# Nanobody mutations against a metallo-beta-lactamase domain-containing protein

The target, a metallo-beta-lactamase domain-containing protein: MRLTQEGQLLQLTWLPRLFPVNCYLVEEKEGLTLIDAAMSFSVQGILDTAAKLNKPINRIILTHAHGDHVGALDELKQRLPSAQVYISERDAALLRGDRSLREGEPQTPIKGSVPTKITTVPDILLQEGDAVGSLTAIATPGHTPGSMSFLDERTGALIAGDALQTFRRTAVAGTVVPFFPFPAMATWNKASALESAVKLLKLSPKVLAVGHGNLLHAPIEHMKYAVEQAEQLQKKAGN

The starting nanobody (both chains are numbered sequentially, with no antibody scheme): QVQLQESGGGLVQPGGSLRLSCAASGTTFGDFFIGWYRQAPGKERELVASIVQGVLIYYAESVEGRFTISRDNVKNTLYLQMNSLKPEDTAMYYCRDEEIRSWGQGTQVTVSS

The two are predicted to dock like this:
Amino acid sequence: MRLTQEGQLLQLTWLPRLFPVNCYLVEEKEGLTLIDAAMSFSVQGILDTAAKLNKPINRIILTHAHGDHVGALDELKQRLPSAQVYISERDAALLRGDRSLREGEPQTPIKGSVPTKITTVPDILLQEGDAVGSLTAIATPGHTPGSMSFLDERTGALIAGDALQTFRRTAVAGTVVPFFPFPAMATWNKASALESAVKLLKLSPKVLAVGHGNLLHAPIEHMKYAVEQAEQLQKKAGN
Amino acid sequence: QVQLQESGGGLVQPGGSLRLSCAASGTTFGDFFIGWYRQAPGKERELVASIVQGVLIYYAESVEGRFTISRDNVKNTLYLQMNSLKPEDTAMYYCRDEEIRSWGQGTQVTVSS
């Protein structure tokens, strides 16, 4: 496990050389907000890190319901029974193993490892604009139908889950990166992902924190490049 | 019913070799994340080796160069070849698929002089 700190945001990374999987601790005044639960083997690393910060984990937020973001969820909830669990209303269906599509959304198939054995029931179903401590929830569908991103209003840090990735290079969900294609292969709808990335770029974030890859400081130019590449590739497929 | 069964453990001298097997019944191993874990008495269970996305292979630093993970999709079996065994490798060994999420009974590996 690798630790990377940016002010009040702490990135926890497993498998950093081959398949970096991130979760985050956001320090609040009275406790910690965990964003994503990584792998089932991540439980002890998360708990040990929280102990070093000397604050309880009061909240667990899931950006989306893929297996590499919810792996430690059930055991963490058992060890932290008072921690409140948050996910979008839409991805709560995926968390239960329901891969069915809804009327009015793109009908492309849901991809990636959707869990079938998660038993934790979310306490709070997030919608666009909901406040969670210092964080504002932002709907960013594309990687999954109910993917969410979180802006820390104190610092301008954007925790985008898999709306973008930064391993090998910065890319929008659904854009293939030659030496790390896996997030693109797990993406539900590329057009939705591109729209969500444009939405995030307009927030002018000061830090970009993603599910796969390193934190980016002053990420705007990297995000612009990623959006332009996705636009070009999707125009080429349309032509 | 889904069951995982580990086998191939035993008592071996330092420098020896063992091959662990894990058979799955009632389901098939997926591609997302499958691996071998170990637990020594009084310690936490730790990841030893894994196959990620069906193609990426990860080893814990303590076993890199000594252990080899592999799978046989026809036999629906996961393997761990353990060479140059050390006393600190003494543990109960478990296999796991992150999508199946079950634990088997494990297989004991004991390395003693």

Nothing here is measured in the lab: the structures and the effect of each mutation are computed predictions.

## CDR3 beside target M39 and S40

Trial 1 makes E98Q in the starting design, which serves as the first reference. Binder E98, in CDR3, lies against target M39 and S40 and forms a hydrogen bond with S40. The mutation is predicted to impair binding severely, and the variant has no reliable placement on the target. Glutamine keeps the size of glutamate and can still form hydrogen bonds, so the loss suggests that the charged carboxylate, a stronger acceptor, matters here.

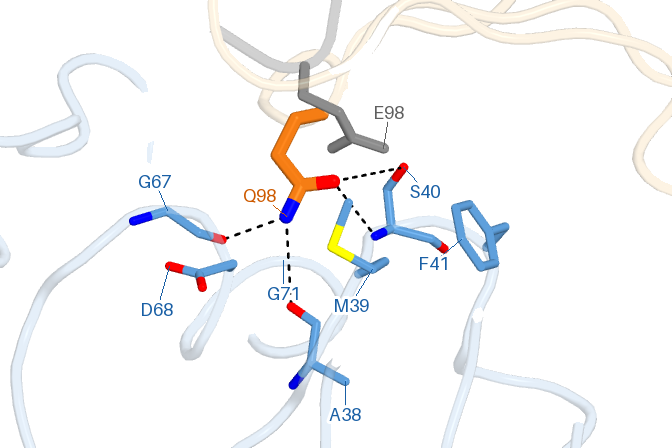
E98Q near target M39, S40 and F41, with the old side chain in gray, the new one in orange and target residues in blue. The close-ups each come from a single predicted structure, whose polar contacts are dashed; a bond that most other predictions lack is treated as absent in the text.

Trial 2 puts a branched hydrophobic residue at the same site with E98I. Predicted binding again falls far below the reference, and the position of the nanobody is uncertain. Isoleucine could in principle rest against target M39, but its side chain offers S40 no hydrogen-bond partner, which probably contributes to the loss.

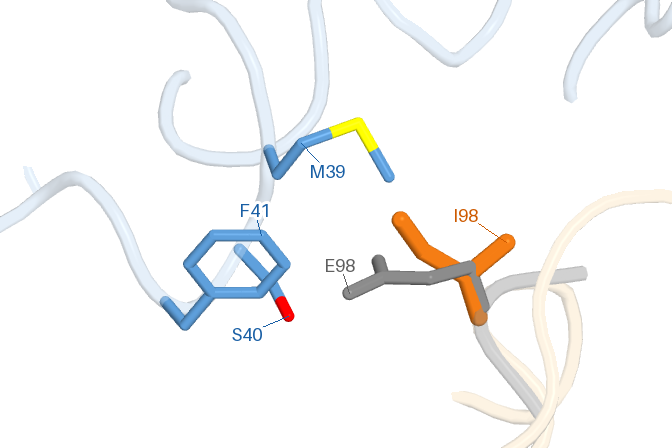
E98I beside target M39, S40 and F41, with the variant overlaid on the reference pose.

## CDR2 beside target F19 and F182

Trial 3 tests Q53Y in CDR2, where the glutamine touches two target phenylalanines, F19 in a loop and F182 in a helix. This change is predicted to improve binding, and the variant becomes the reference. Y53 contacts the same pair, while binder L56 loses its contact with F19. An aromatic ring likely complements two phenyl rings better than a flexible polar amide does.

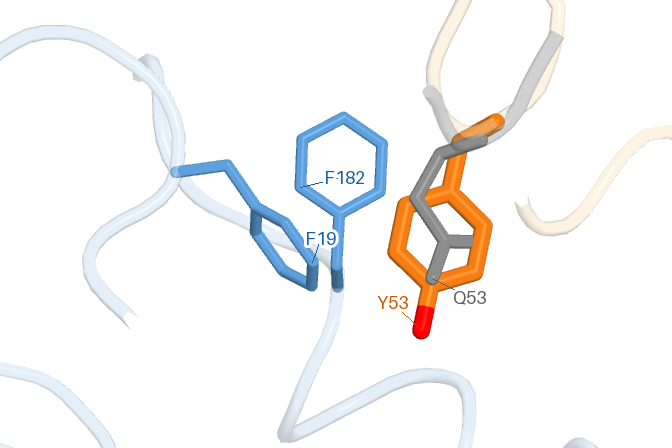
Q53Y with target F19 and F182.

## CDR1 around target M39

Trial 4 introduces F33D in CDR1. In the reference, binder F33 sits against the hydrophobic target residues L15, M39 and F41. A large impairment of binding is predicted, and the mutation is dropped. D33 keeps the M39 contact and forms a hydrogen bond with S40, but it leaves L15 and F41, and the nanobody shifts.

In the shifted pose, binder Y37, E44 and V52 lose their contacts with target F41, Q44 and F19, respectively, and binder E44 approaches the like-charged target E75. Binder Y53 gains a hydrogen bond to target D68, and binder L56 reaches target L18. These gains apparently cannot offset the replacement of a large ring by a small charged group on a hydrophobic surface.

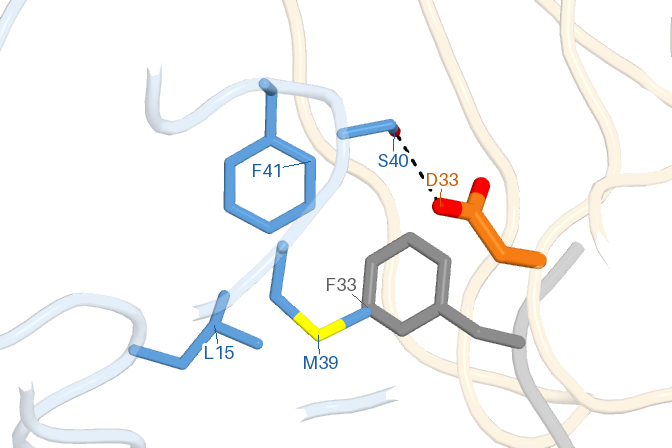
F33D among target L15, M39, S40 and F41.

Trial 5 changes the neighboring binder residue with F32I. The phenylalanine contacts target M39 and the loop residues G67, D68 and S113. The mutation is predicted to impair binding sharply, and no dependable pose emerges. Isoleucine is also hydrophobic, so the site probably depends on the reach and flat shape of the ring as well.

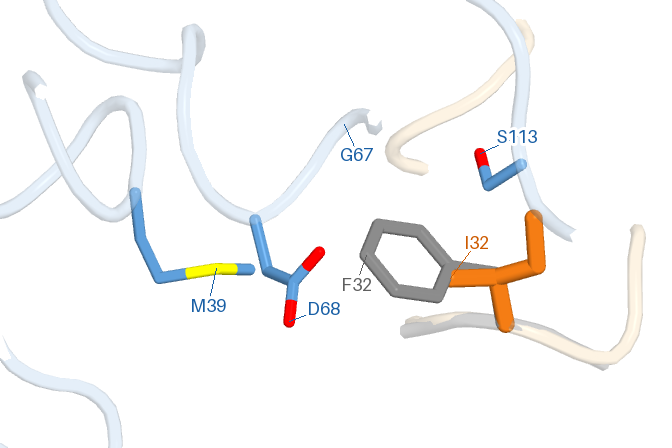
F32I overlaid on the reference pose, with target M39, G67, D68 and S113.

## CDR2 beside target L15

Trial 6 makes Y58R, replacing a CDR2 tyrosine that rests on target L15. Predicted binding is essentially unchanged, so the reference keeps Y58. The pose nevertheless moves, and R58 lies against target L18 and F182. Binder F33 now reaches target F19, binder L47 reaches target L15, and binder E44 forms a hydrogen bond with the backbone of target M1. Meanwhile, binder F32 loses target M39, and binder F33 and Y37 both lose target F41. The gains and losses may roughly cancel, with the long aliphatic part of arginine providing some hydrophobic contact.

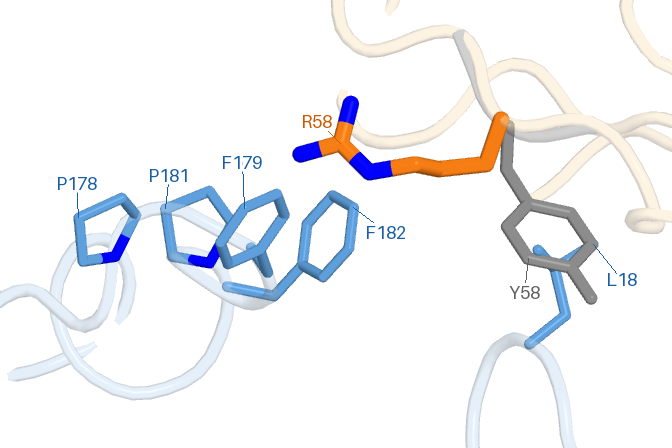
Y58R near target L18, F179 and F182, with the earlier binder overlaid on the new pose.

## CDR3 beside target G71

Trial 7 exchanges one positive residue for another with R101K. The CDR3 arginine donates a hydrogen bond to the backbone of target G71 and lies against target K117. The lysine is predicted to impair binding and is not kept. K101 only grazes target G71, K117 and I118, and the hydrogen bond is gone. Positive charge alone seems insufficient, perhaps because lysine lacks the reach and multiple donors of the guanidinium group.

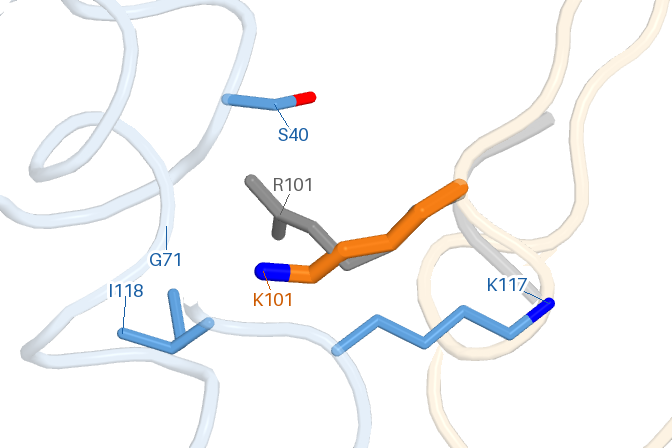
R101K with target S40, G71, K117 and I118.

## CDR1 beside target G67 and D68

Trial 8, F32Y, adds a hydroxyl to the binder ring that contacts target M39, G67, D68 and S113. Binding is predicted to be much weaker, and the variant cannot be placed with confidence. The hydroxyl may crowd the site or be buried without a suitable partner. Taken with F32I, this suggests a close fit to phenylalanine, although neither variant gives contacts that could confirm it.

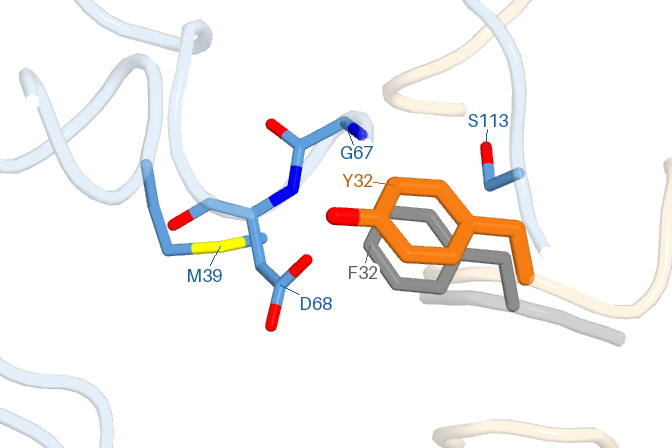
F32Y with target M39, G67, D68 and S113.

## CDR2 along target L18, F19 and F182

Trial 9 removes a CDR2 side chain with L56G. In the reference, this leucine touches target F182. The mutation is predicted to impair binding heavily and leaves the binding mode unresolved. Glycine gives up the hydrophobic contact and allows more backbone motion, and either effect could unsettle the loop.

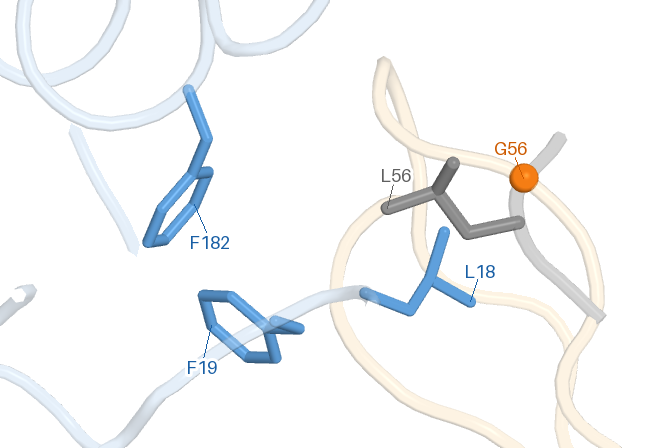
L56G near target L18, F19 and F182.

Trial 10 tests Y58M at the binder tyrosine that contacts target L15. Methionine is predicted to improve binding, and this variant, carrying Q53Y and Y58M, becomes the reference. M58 touches target L15, L18 and F19. Binder L56 also gains contacts with L18 and F19, while binder E98 loses its packing against target S40. A flexible, uncharged side chain probably follows this hydrophobic loop better than either the rigid tyrosine or the charged arginine.

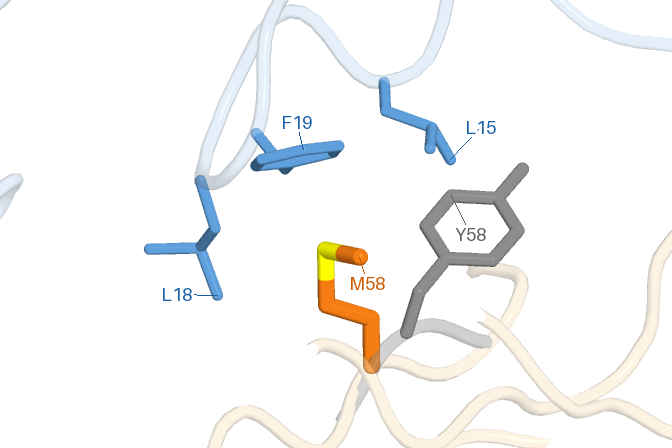
Y58M against target L15, L18 and F19.

Trial 11 makes I57K at a CDR2 residue that has only marginal contact with target L18. An improvement in binding is predicted, and I57K joins the reference. K57 makes no consistent contact with the target. Elsewhere, binder E98 regains its packing against target S40 and binder L56 loses target F19. The contacts do not explain the gain, which may be indirect.

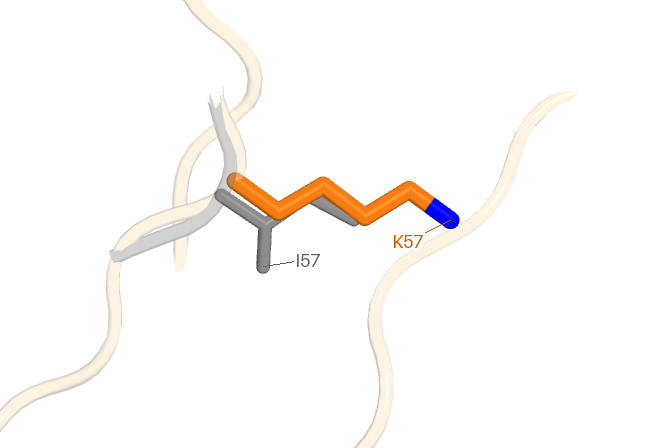
I57K, with no target residue near enough to be drawn.

Trial 12 lengthens another CDR2 side chain with V55I, where the valine rests on target F182. The mutation has no appreciable effect on predicted binding, and V55 stays. I55 makes the same contact, so the extra carbon appears to be tolerated without adding useful packing.

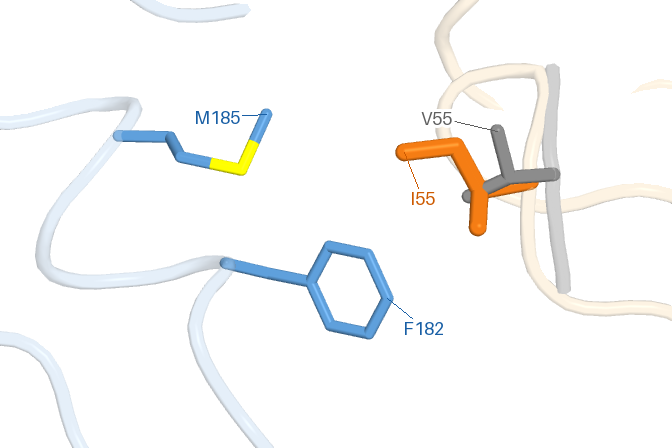
V55I beside target F182 and M185.

## CDR3 between target S40 and K117

Trial 13 introduces R101H at the binder arginine that bonds to the backbone of target G71 and touches target K117. Histidine is predicted to impair binding, so the reference is unchanged. H101 lies against target K117 and I118 but makes no hydrogen bond to G71, and binder E44 comes close to the like-charged target D48. Both lysine and histidine lose the backbone bond, which supports the inference that it accounts for much of the advantage of arginine.

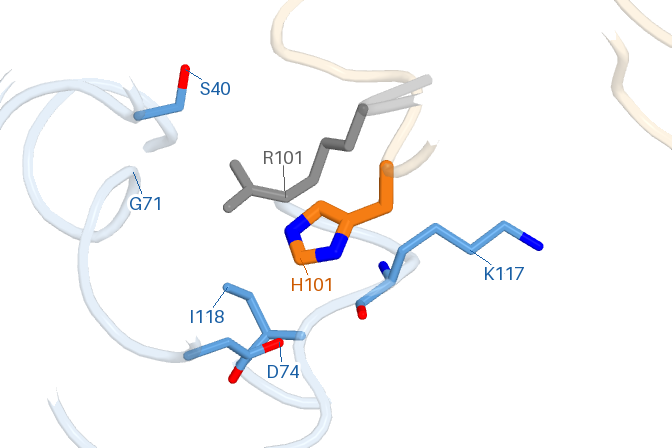
R101H with target G71, D74, K117 and I118.

Trial 14 makes E98L. In the current reference, the binder glutamate touches target M39 and S40 and forms hydrogen bonds with both the side chain and the backbone of S40. Predicted binding drops steeply, with no trustworthy pose, and E98 is retained. Glutamine, isoleucine and leucine all lack the carboxylate, so its loss is the simplest explanation for their shared outcome.

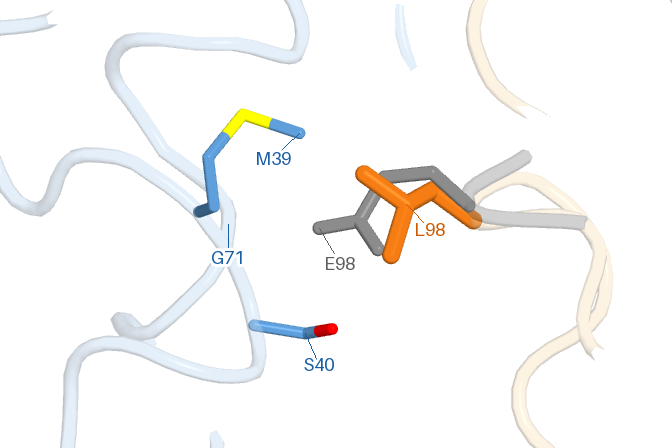
E98L beside target M39, S40 and G71, with the variant overlaid on the reference pose.

## The resulting complex

The best design is the trial 11 variant, carrying Q53Y, I57K and Y58M: QVQLQESGGGLVQPGGSLRLSCAASGTTFGDFFIGWYRQAPGKERELVASIVYGVLKMYAESVEGRFTISRDNVKNTLYLQMNSLKPEDTAMYYCRDEEIRSWGQGTQVTVSS

It is predicted to bind far better than the starting design, and its interface is modelled with confidence. That interface includes a salt bridge from binder E64 to target R17 and a hydrogen bond from binder R96 to target S40. Binder framework residues Y37 and L47 lie against target F41. No trial tests these four binder positions.

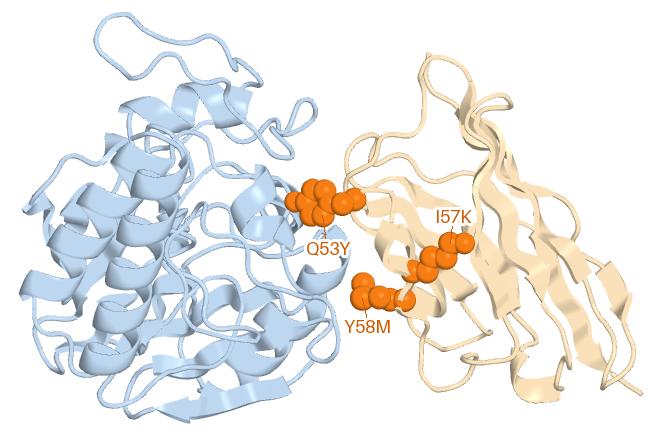
The whole final complex, with the target in pale blue, the binder in pale orange and the side chains that differ from the start as orange spheres.

## What the target wants from a binder

The predictions favor hydrophobic CDR2 side chains over target L15, L18, F19 and F182: tyrosine at binder position 53, leucine at 56 and methionine at 58, with valine or isoleucine equally suitable at 55. Lysine is preferred to isoleucine at 57, although it has no steady target contact. Around target M39, the predictions favor phenylalanine at both CDR1 positions, with F32 reaching target G67, D68 and S113, and F33 covering target L15 and F41.

In CDR3, they favor specific hydrogen-bonding groups: glutamate at 98 for target S40, and arginine at 101 for the backbone of target G71. The changes to avoid are loss of the carboxylate at 98, aspartate at 33 and glycine at 56. Even seemingly conservative substitutions, such as E98Q, F32Y and R101K, are predicted to weaken binding to this target.